The target, a DUF1840 domain-containing protein from Pseudomonadota: MGIVKFKSKAAGDIVMFKSNADQLFRIMGIEPSERGVIEPRDLAHAHAQLVAAVNAERMARAENPIDEDELSAEEKIALKNHVGLEQRAYPLLKMLEEAAKKEVDVHWGF

The starting design, a 66-residue minibinder: GKKLVLQASFKDKEAFEKFRKIAEEIGKKFGEKDYEEAKKLLDALEELLEENEDKVVFVNIFFYEN

A model of the two together, with the target as the first chain:
Amino acid sequence: MGIVKFKSKAAGDIVMFKSNADQLFRIMGIEPSERGVIEPRDLAHAHAQLVAAVNAERMARAENPIDEDELSAEEKIALKNHVGLEQRAYPLLKMLEEAAKKEVDVHWGF
Amino acid sequence: GKKLVLQASFKDKEAFEKFRKIAEEIGKKFGEKDYEEAKKLLDALEELLEENEDKVVFVNIFFYEN
Repeated sequence: MGIVKFKSKAAGDIVMFKSNADQLFRIMGIEPSERGVIEPRDLAHAHAQLVAAVNAERMARAENPIDEDELSAEEKIALKNHVGLEQRAYPLLKMLEEAAKKEVDVHWGF
Repeated sequence: GKKLVLQASFKDKEAFEKFRKIAEEIGKKFGEKDYEEAKKLLDALEELLEENEDKVVFVNIFFYEN
């Protein structure tokens, strides 16, 4: 288990757990790796994929509200501990947006 | 200059207090512009997170610049 540090000249470093980073990589269509780069030409696409996934989760939750009265005690605890994709992706979304504007890369593991 | 943001959720109060104390010290060193010591504390925080991943629900650490 470990952490991933995203770096770019457009923003300060981001630290997150590798499990979280790997989820974001899969959403962006990037094979998870210890070391990598998103070139400036690919930043807008990666950003759009993350935005689309965040919007999809938001829409799914709005259309299927959880009825807490039907949940067991264990299910209620799990719901309280859930951190949504928007919160998990937030700093990377900001970094991708700024890096795309400034035409600089985003990298990790170096 | 730079400002450290720690977004975190913890499974219990003991875990929260441990990380809160380190985060406060990092913020203090940034305010004092002691970036060498702030970096050392950030490295320690990262190691502590790796050692305690099972007690942390969620964490993002990033910098905000203004």

At the outset, the binder's second strand paired with the target's backbone at Val15 and reached across to a helical patch containing Gln87, Arg88, Tyr90 and Pro91. The binder's second helix covered target Ile3, Lys5, Val15 and Phe17. All structures were computer models, and effects on binding were predicted from them rather than measured.

The first candidate carried I61W. Binder Ile61 lay against target Val15 and shared a backbone hydrogen bond with it. The mutation was computed to be unfavorable, so the starting design remained the current lead. No reliable binding mode emerged, perhaps because the bulky indole disturbed the strand pairing.

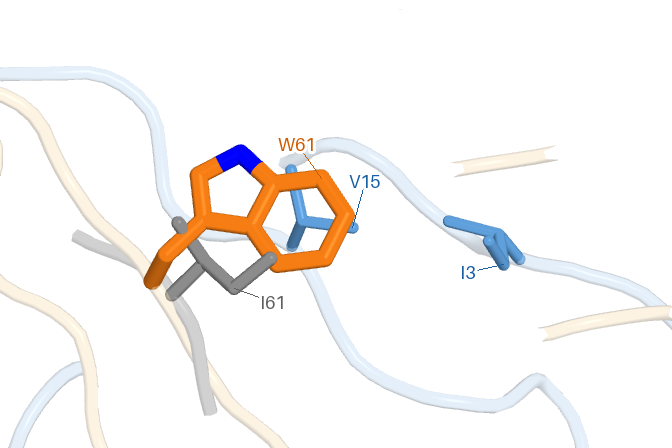
I61W is shown with the old side chain gray, the new one orange, and target Ile3 and Val15 blue. Throughout, dashed lines are the polar contacts of just the one model drawn; the description keeps to bonds found in a majority of the models.

F62W enlarged the neighboring binder residue, whose ring touched target Ile14, Tyr90 and Pro91. The modelled interface deteriorated. The binder could not be placed with confidence, suggesting that this patch had little room for a fused ring.

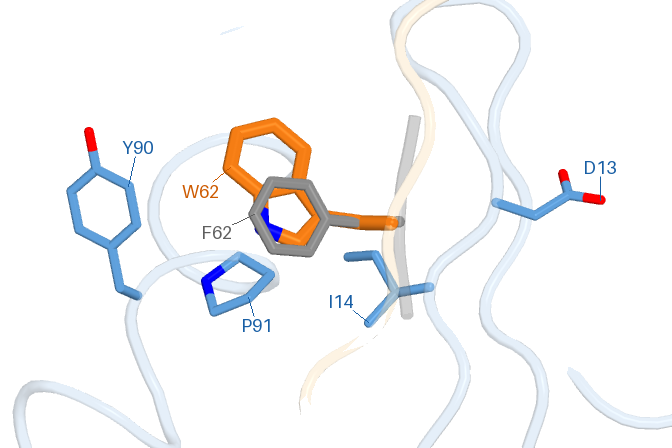
F62W is shown with target Asp13, Ile14, Tyr90 and Pro91.

Y64E replaced a second-strand tyrosine that had no consistent target contact. It was predicted to be advantageous and entered the current lead. Glu64 formed a hydrogen bond with target Tyr90, whose hydroxyl is a natural donor for a carboxylate, and this plausibly secured the end of the strand.

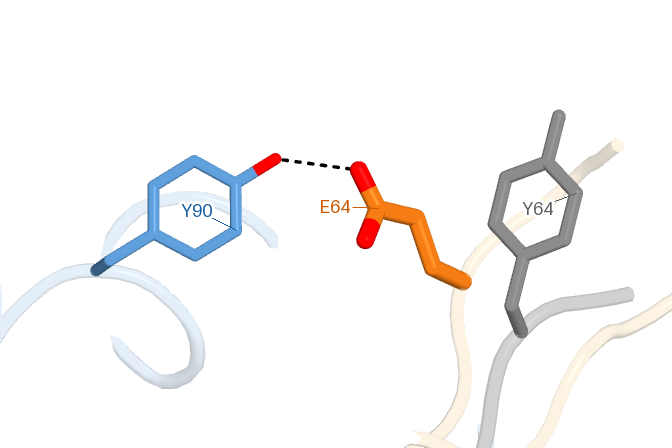
Y64E appears beside target Tyr90.

Earlier in that strand, F58I removed a ring that rested on target Val83, Gln87 and Arg88. It was predicted to be severely damaging. No dependable complex formed in the model; a shorter, branched side chain probably could not cover the same surface.

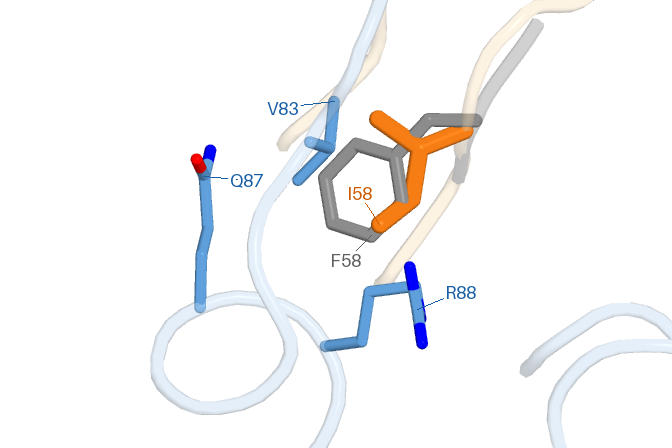
F58I is drawn with target Val83, Gln87 and Arg88.

F63K put a charged side chain where binder Phe63 had lain over target Gly12. This was expected to reduce affinity. Lys63 only grazed target Gly12 and Asp13. Glycine leaves the backbone exposed, and a flat ring likely covered it better than a flexible chain did.

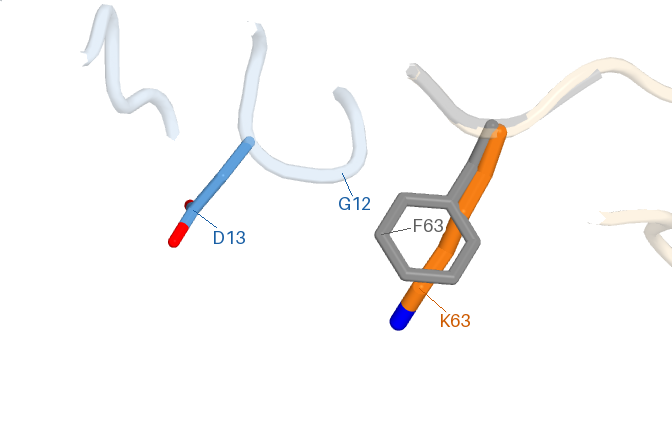
F63K appears with target Gly12 and Asp13.

One candidate combined G1S, at a binder terminus with no steady target contact, and E64Q, which neutralized the partner of target Tyr90. The pair was computed to be unfavorable. Ser1 gained no lasting contact and Gln64 kept the hydrogen bond, so the contacts offered no explanation. Losing the charge may have mattered, but neither mutation was tested alone.

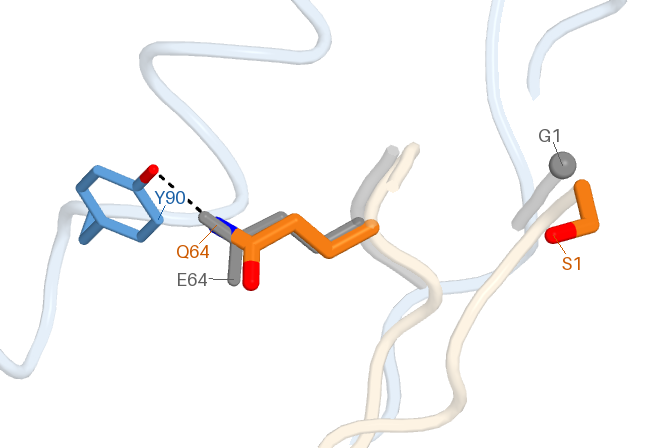
The E64Q and G1S candidate is shown near target Tyr90.

N60V altered a binder strand residue that hydrogen-bonded to the backbone of target Gln87 and touched Pro91. The modelled interface deteriorated sharply, leaving the binder's placement uncertain. Valine's side chain cannot form hydrogen bonds, so the likely cost was a backbone group left without its polar partner.

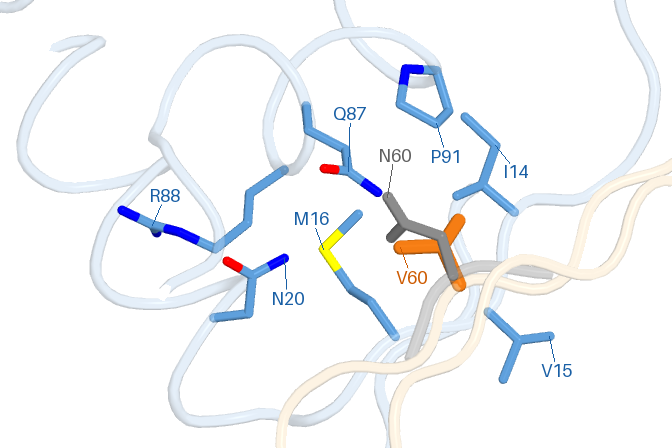
N60V is shown among target residues including Gln87, Arg88 and Pro91.

In the binder's second helix, E46I replaced a glutamate that touched target Val15 and formed a salt bridge with Lys5. The mutation was expected to enhance affinity and was carried forward. Ile46 nestled against target Ile3 and Val15. Covering these nonpolar side chains was apparently worth more than the salt bridge, a kind of interaction that competes with water.

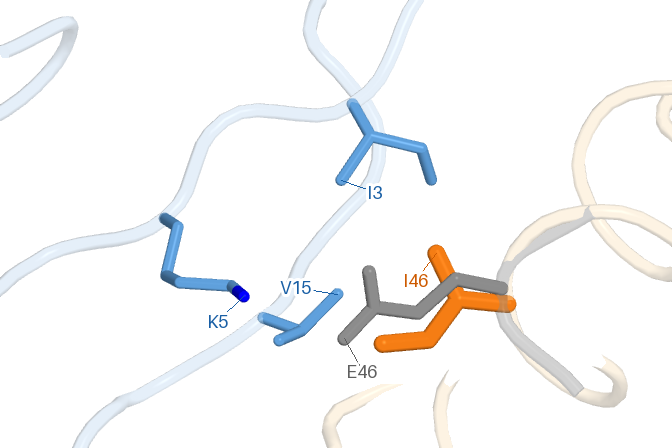
E46I is drawn with target Ile3, Lys5 and Val15.

I46L then exchanged that isoleucine, lying on target Ile3 and Val15, for its isomer. This was computed to be strongly unfavorable. Leu46 lost Ile3 and scarcely reached Val15. Hydrophobicity alone seemed insufficient: branching close to the backbone probably put isoleucine's carbons where the target could meet them.

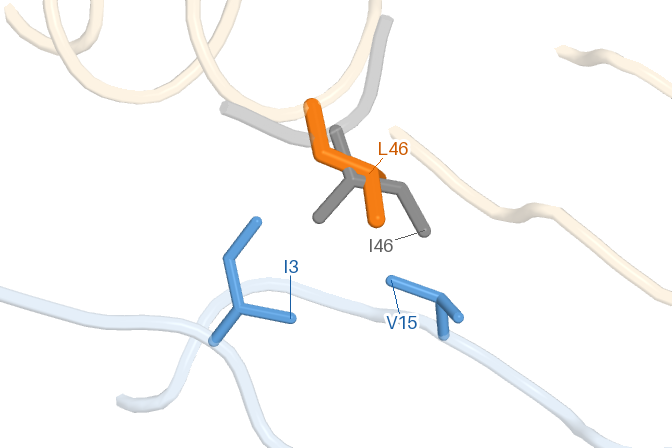
I46L appears beside target Ile3 and Val15.

F62V shrank the binder side chain facing target Ile14, Tyr90 and Pro91. It was expected to reduce affinity greatly. No convincing bound arrangement remained, presumably because valine was too short to span the three residues.

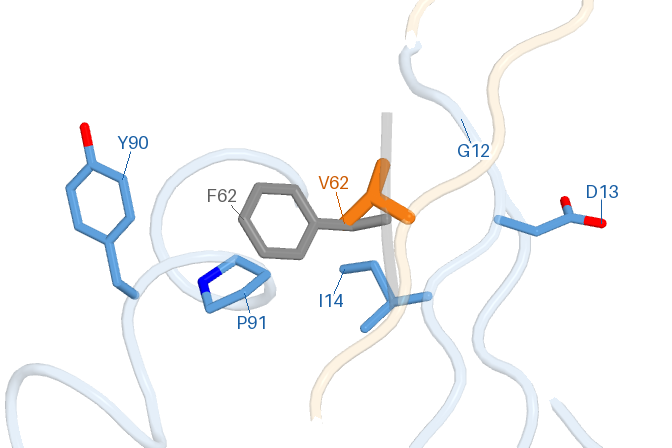
F62V is shown with target Gly12, Asp13, Ile14, Tyr90 and Pro91.

On the binder's first strand, Q7D changed a glutamine that only brushed target Gln87 and Tyr90. The modelled interface improved, and Asp7 joined Glu64 and Ile46 in the current lead. It sat against target Gln87 and hydrogen-bonded to it. The shorter side chain may have presented an acceptor with less flexibility to give up.

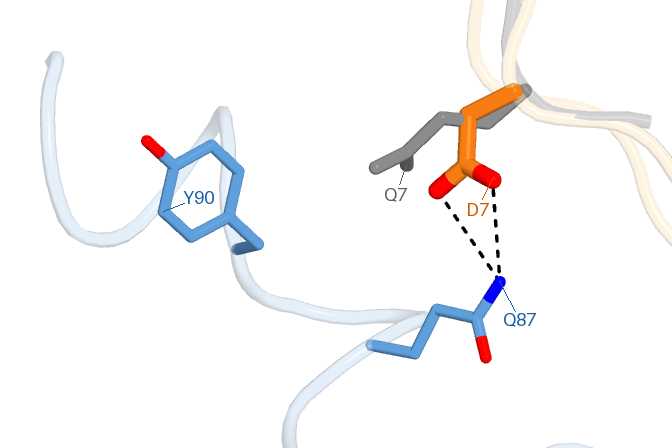
Q7D is drawn with target Gln87 and Tyr90.

I61W was tried again on this updated binder, where Ile61 still paired with target Val15. This time it was predicted to be highly damaging. Again there was no reliable binding mode, so the gains elsewhere had apparently made no room for tryptophan.

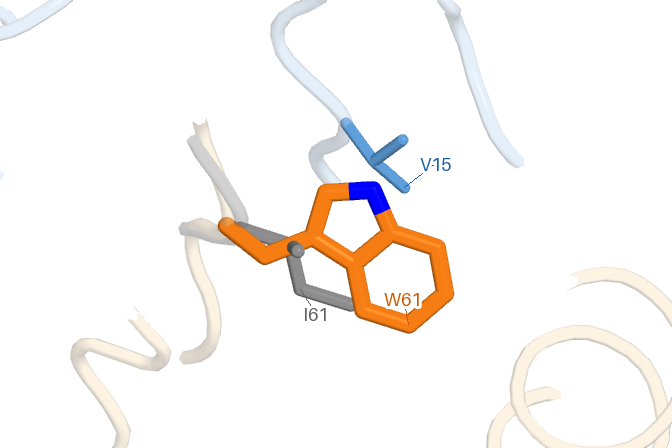
I61W appears next to target Val15.

F62H offered target Ile14, Tyr90 and Pro91 a smaller, more polar ring in place of the phenylalanine touching them. It was computed to be unfavorable. His62 retained Ile14 and Pro91 but lost Tyr90, and binder Glu64 also lost its hydrogen bond to that tyrosine. Phenylalanine may therefore have helped position Tyr90 for Glu64.

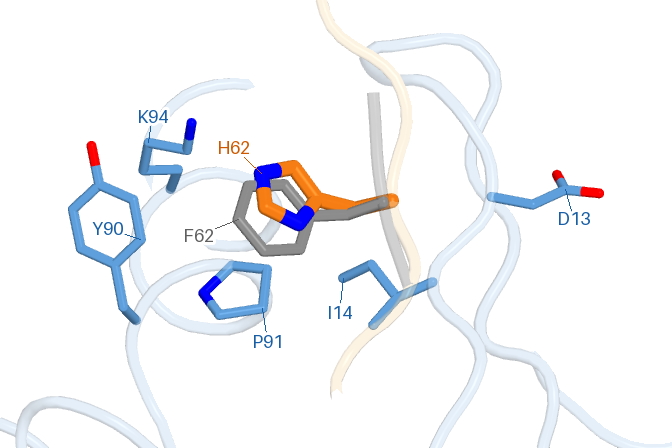
F62H is shown with target Asp13, Ile14, Tyr90, Pro91 and Lys94.

R20K, at a first-helix position with no regular target contact, came together with E64Y, which restored tyrosine in place of the glutamate bonded to target Tyr90. The modelled interface deteriorated greatly, and the binder had no trustworthy placement. The loss of Glu64 was a plausible cause, although the starting design had docked with Tyr64 and a role for R20K could not be excluded.

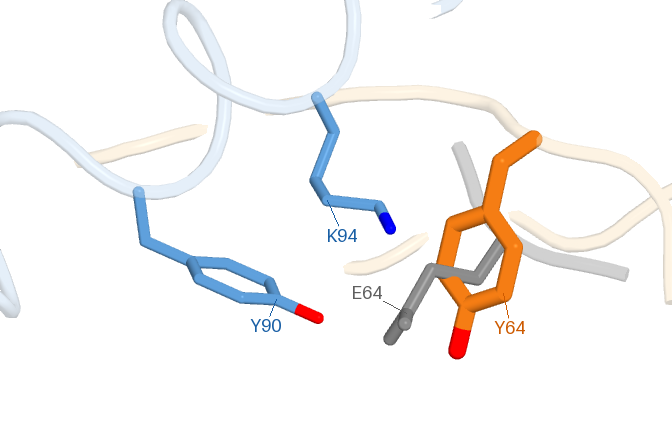
E64Y is drawn with target Tyr90 and Lys94.

Another candidate paired F58Q with I61W, changing both the ring on target Val83, Gln87 and Arg88 and the residue paired with target Val15. Together they were expected to reduce affinity substantially. No credible complex emerged. Tryptophan alone had already fared very poorly on this lead, so the effect of glutamine remained unknown.

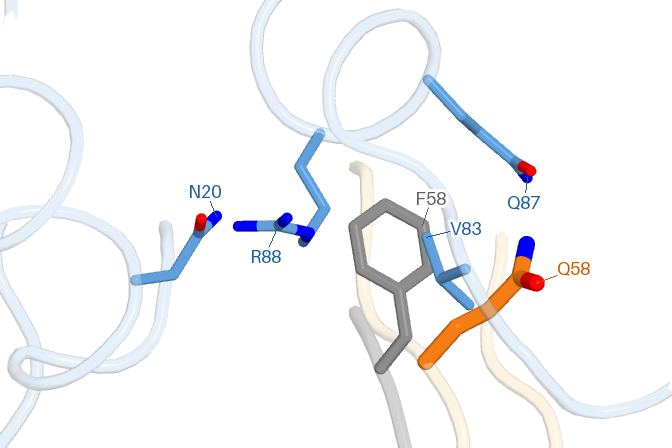
F58Q appears with target Asn20, Val83, Gln87 and Arg88.

E53M removed the charge from a second-helix residue touching target Phe17. It was predicted to be tolerated, with no clear gain, and was not kept. Met53 contacted target Gly2 as well as Phe17, while binder Ile46 lost touch with target Ile3; the two changes may have cancelled.

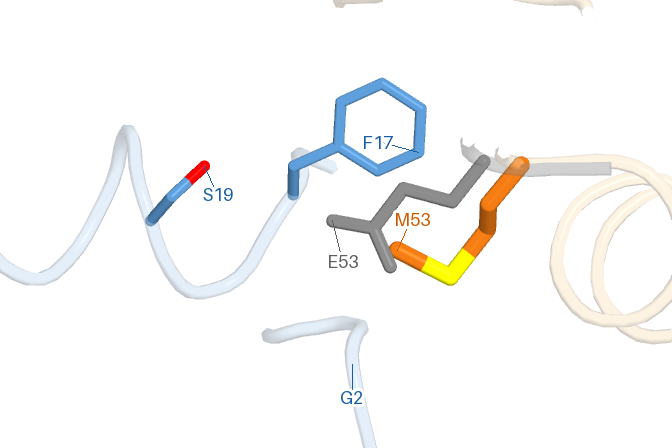
E53M is shown with target Gly2, Phe17 and Ser19.

G1S returned alongside L48Y in the binder's second helix; neither original residue had a consistent target contact. The combination was computed to be favorable and became the current lead. Neither Ser1 nor Tyr48 engaged the target steadily, and binder Asp7 lost its packing against target Gln87 while keeping the hydrogen bond. The contacts did not explain the gain, and neither mutation could be credited alone.

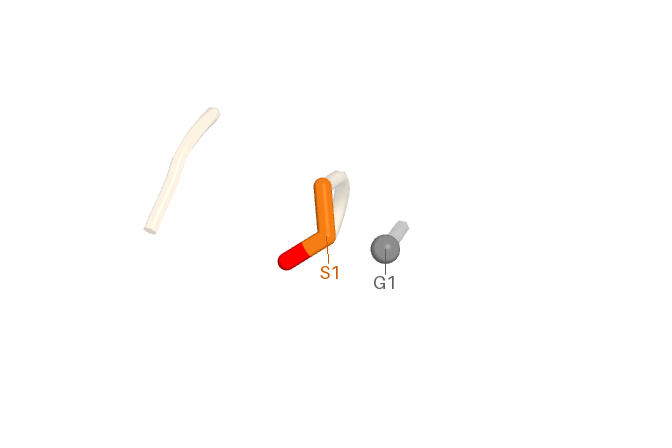
G1S is shown with no target residue near enough to draw.

V57M lengthened a binder strand residue that touched target Asn81. Predicted affinity was essentially unchanged, and valine stayed. Met57 met the same asparagine, suggesting that the extra length found nothing useful to cover.

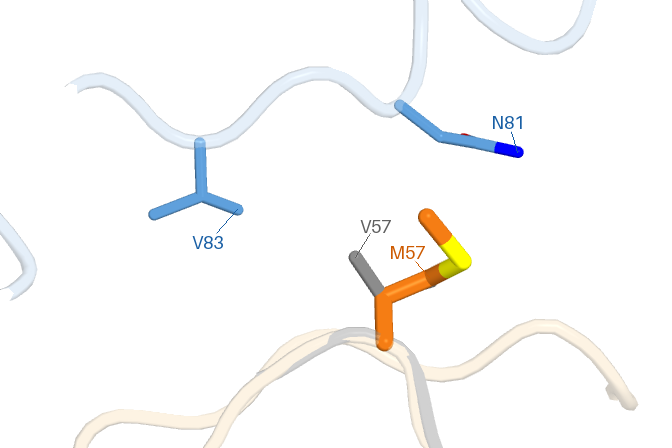
V57M is drawn with target Asn81 and Val83.

The best design overall carried G1S, Q7D, E46I, L48Y and Y64E: SKKLVLDASFKDKEAFEKFRKIAEEIGKKFGEKDYEEAKKLLDALIEYLEENEDKVVFVNIFFEEN

Its interface was modelled with confidence and was computed to be far more favorable than the starting one.

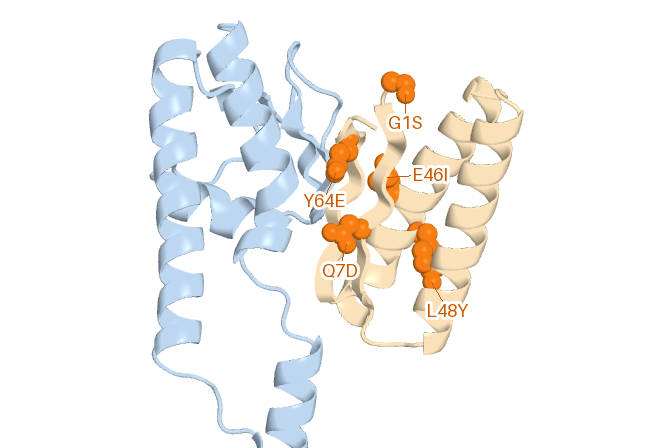
The whole final complex is shown with the target pale blue, the binder pale orange, and side chains that differ from the start as orange spheres.

Taken together, the predictions favored a binder strand paired with target Val15 and fitted with closely matched side chains. They preferred phenylalanine at binder position 58, against target Val83, Gln87 and Arg88, and at position 62, against target Ile14, Tyr90 and Pro91, where larger, smaller and more polar replacements all fell short. They also preferred isoleucine to tryptophan at 61, and a flat ring to lysine at 63, over target Gly12.

Around this core, the models favored hydrogen bonds from binder Asn60 to the backbone of target Gln87 and Arg88, from binder Asp7 to target Gln87, and from binder Glu64 to target Tyr90. On the binder's helix, they favored Ile46 over both glutamate and leucine for covering target Ile3 and Val15. Binder Leu49, Glu53, Val56 and Val59 surrounded target Phe17, and methionine at 53 or 57 made little difference. The single changes the predictions argued against most strongly were a branched aliphatic residue in place of the ring at 58 or 62, valine at 60, tryptophan at 61 and leucine at 46.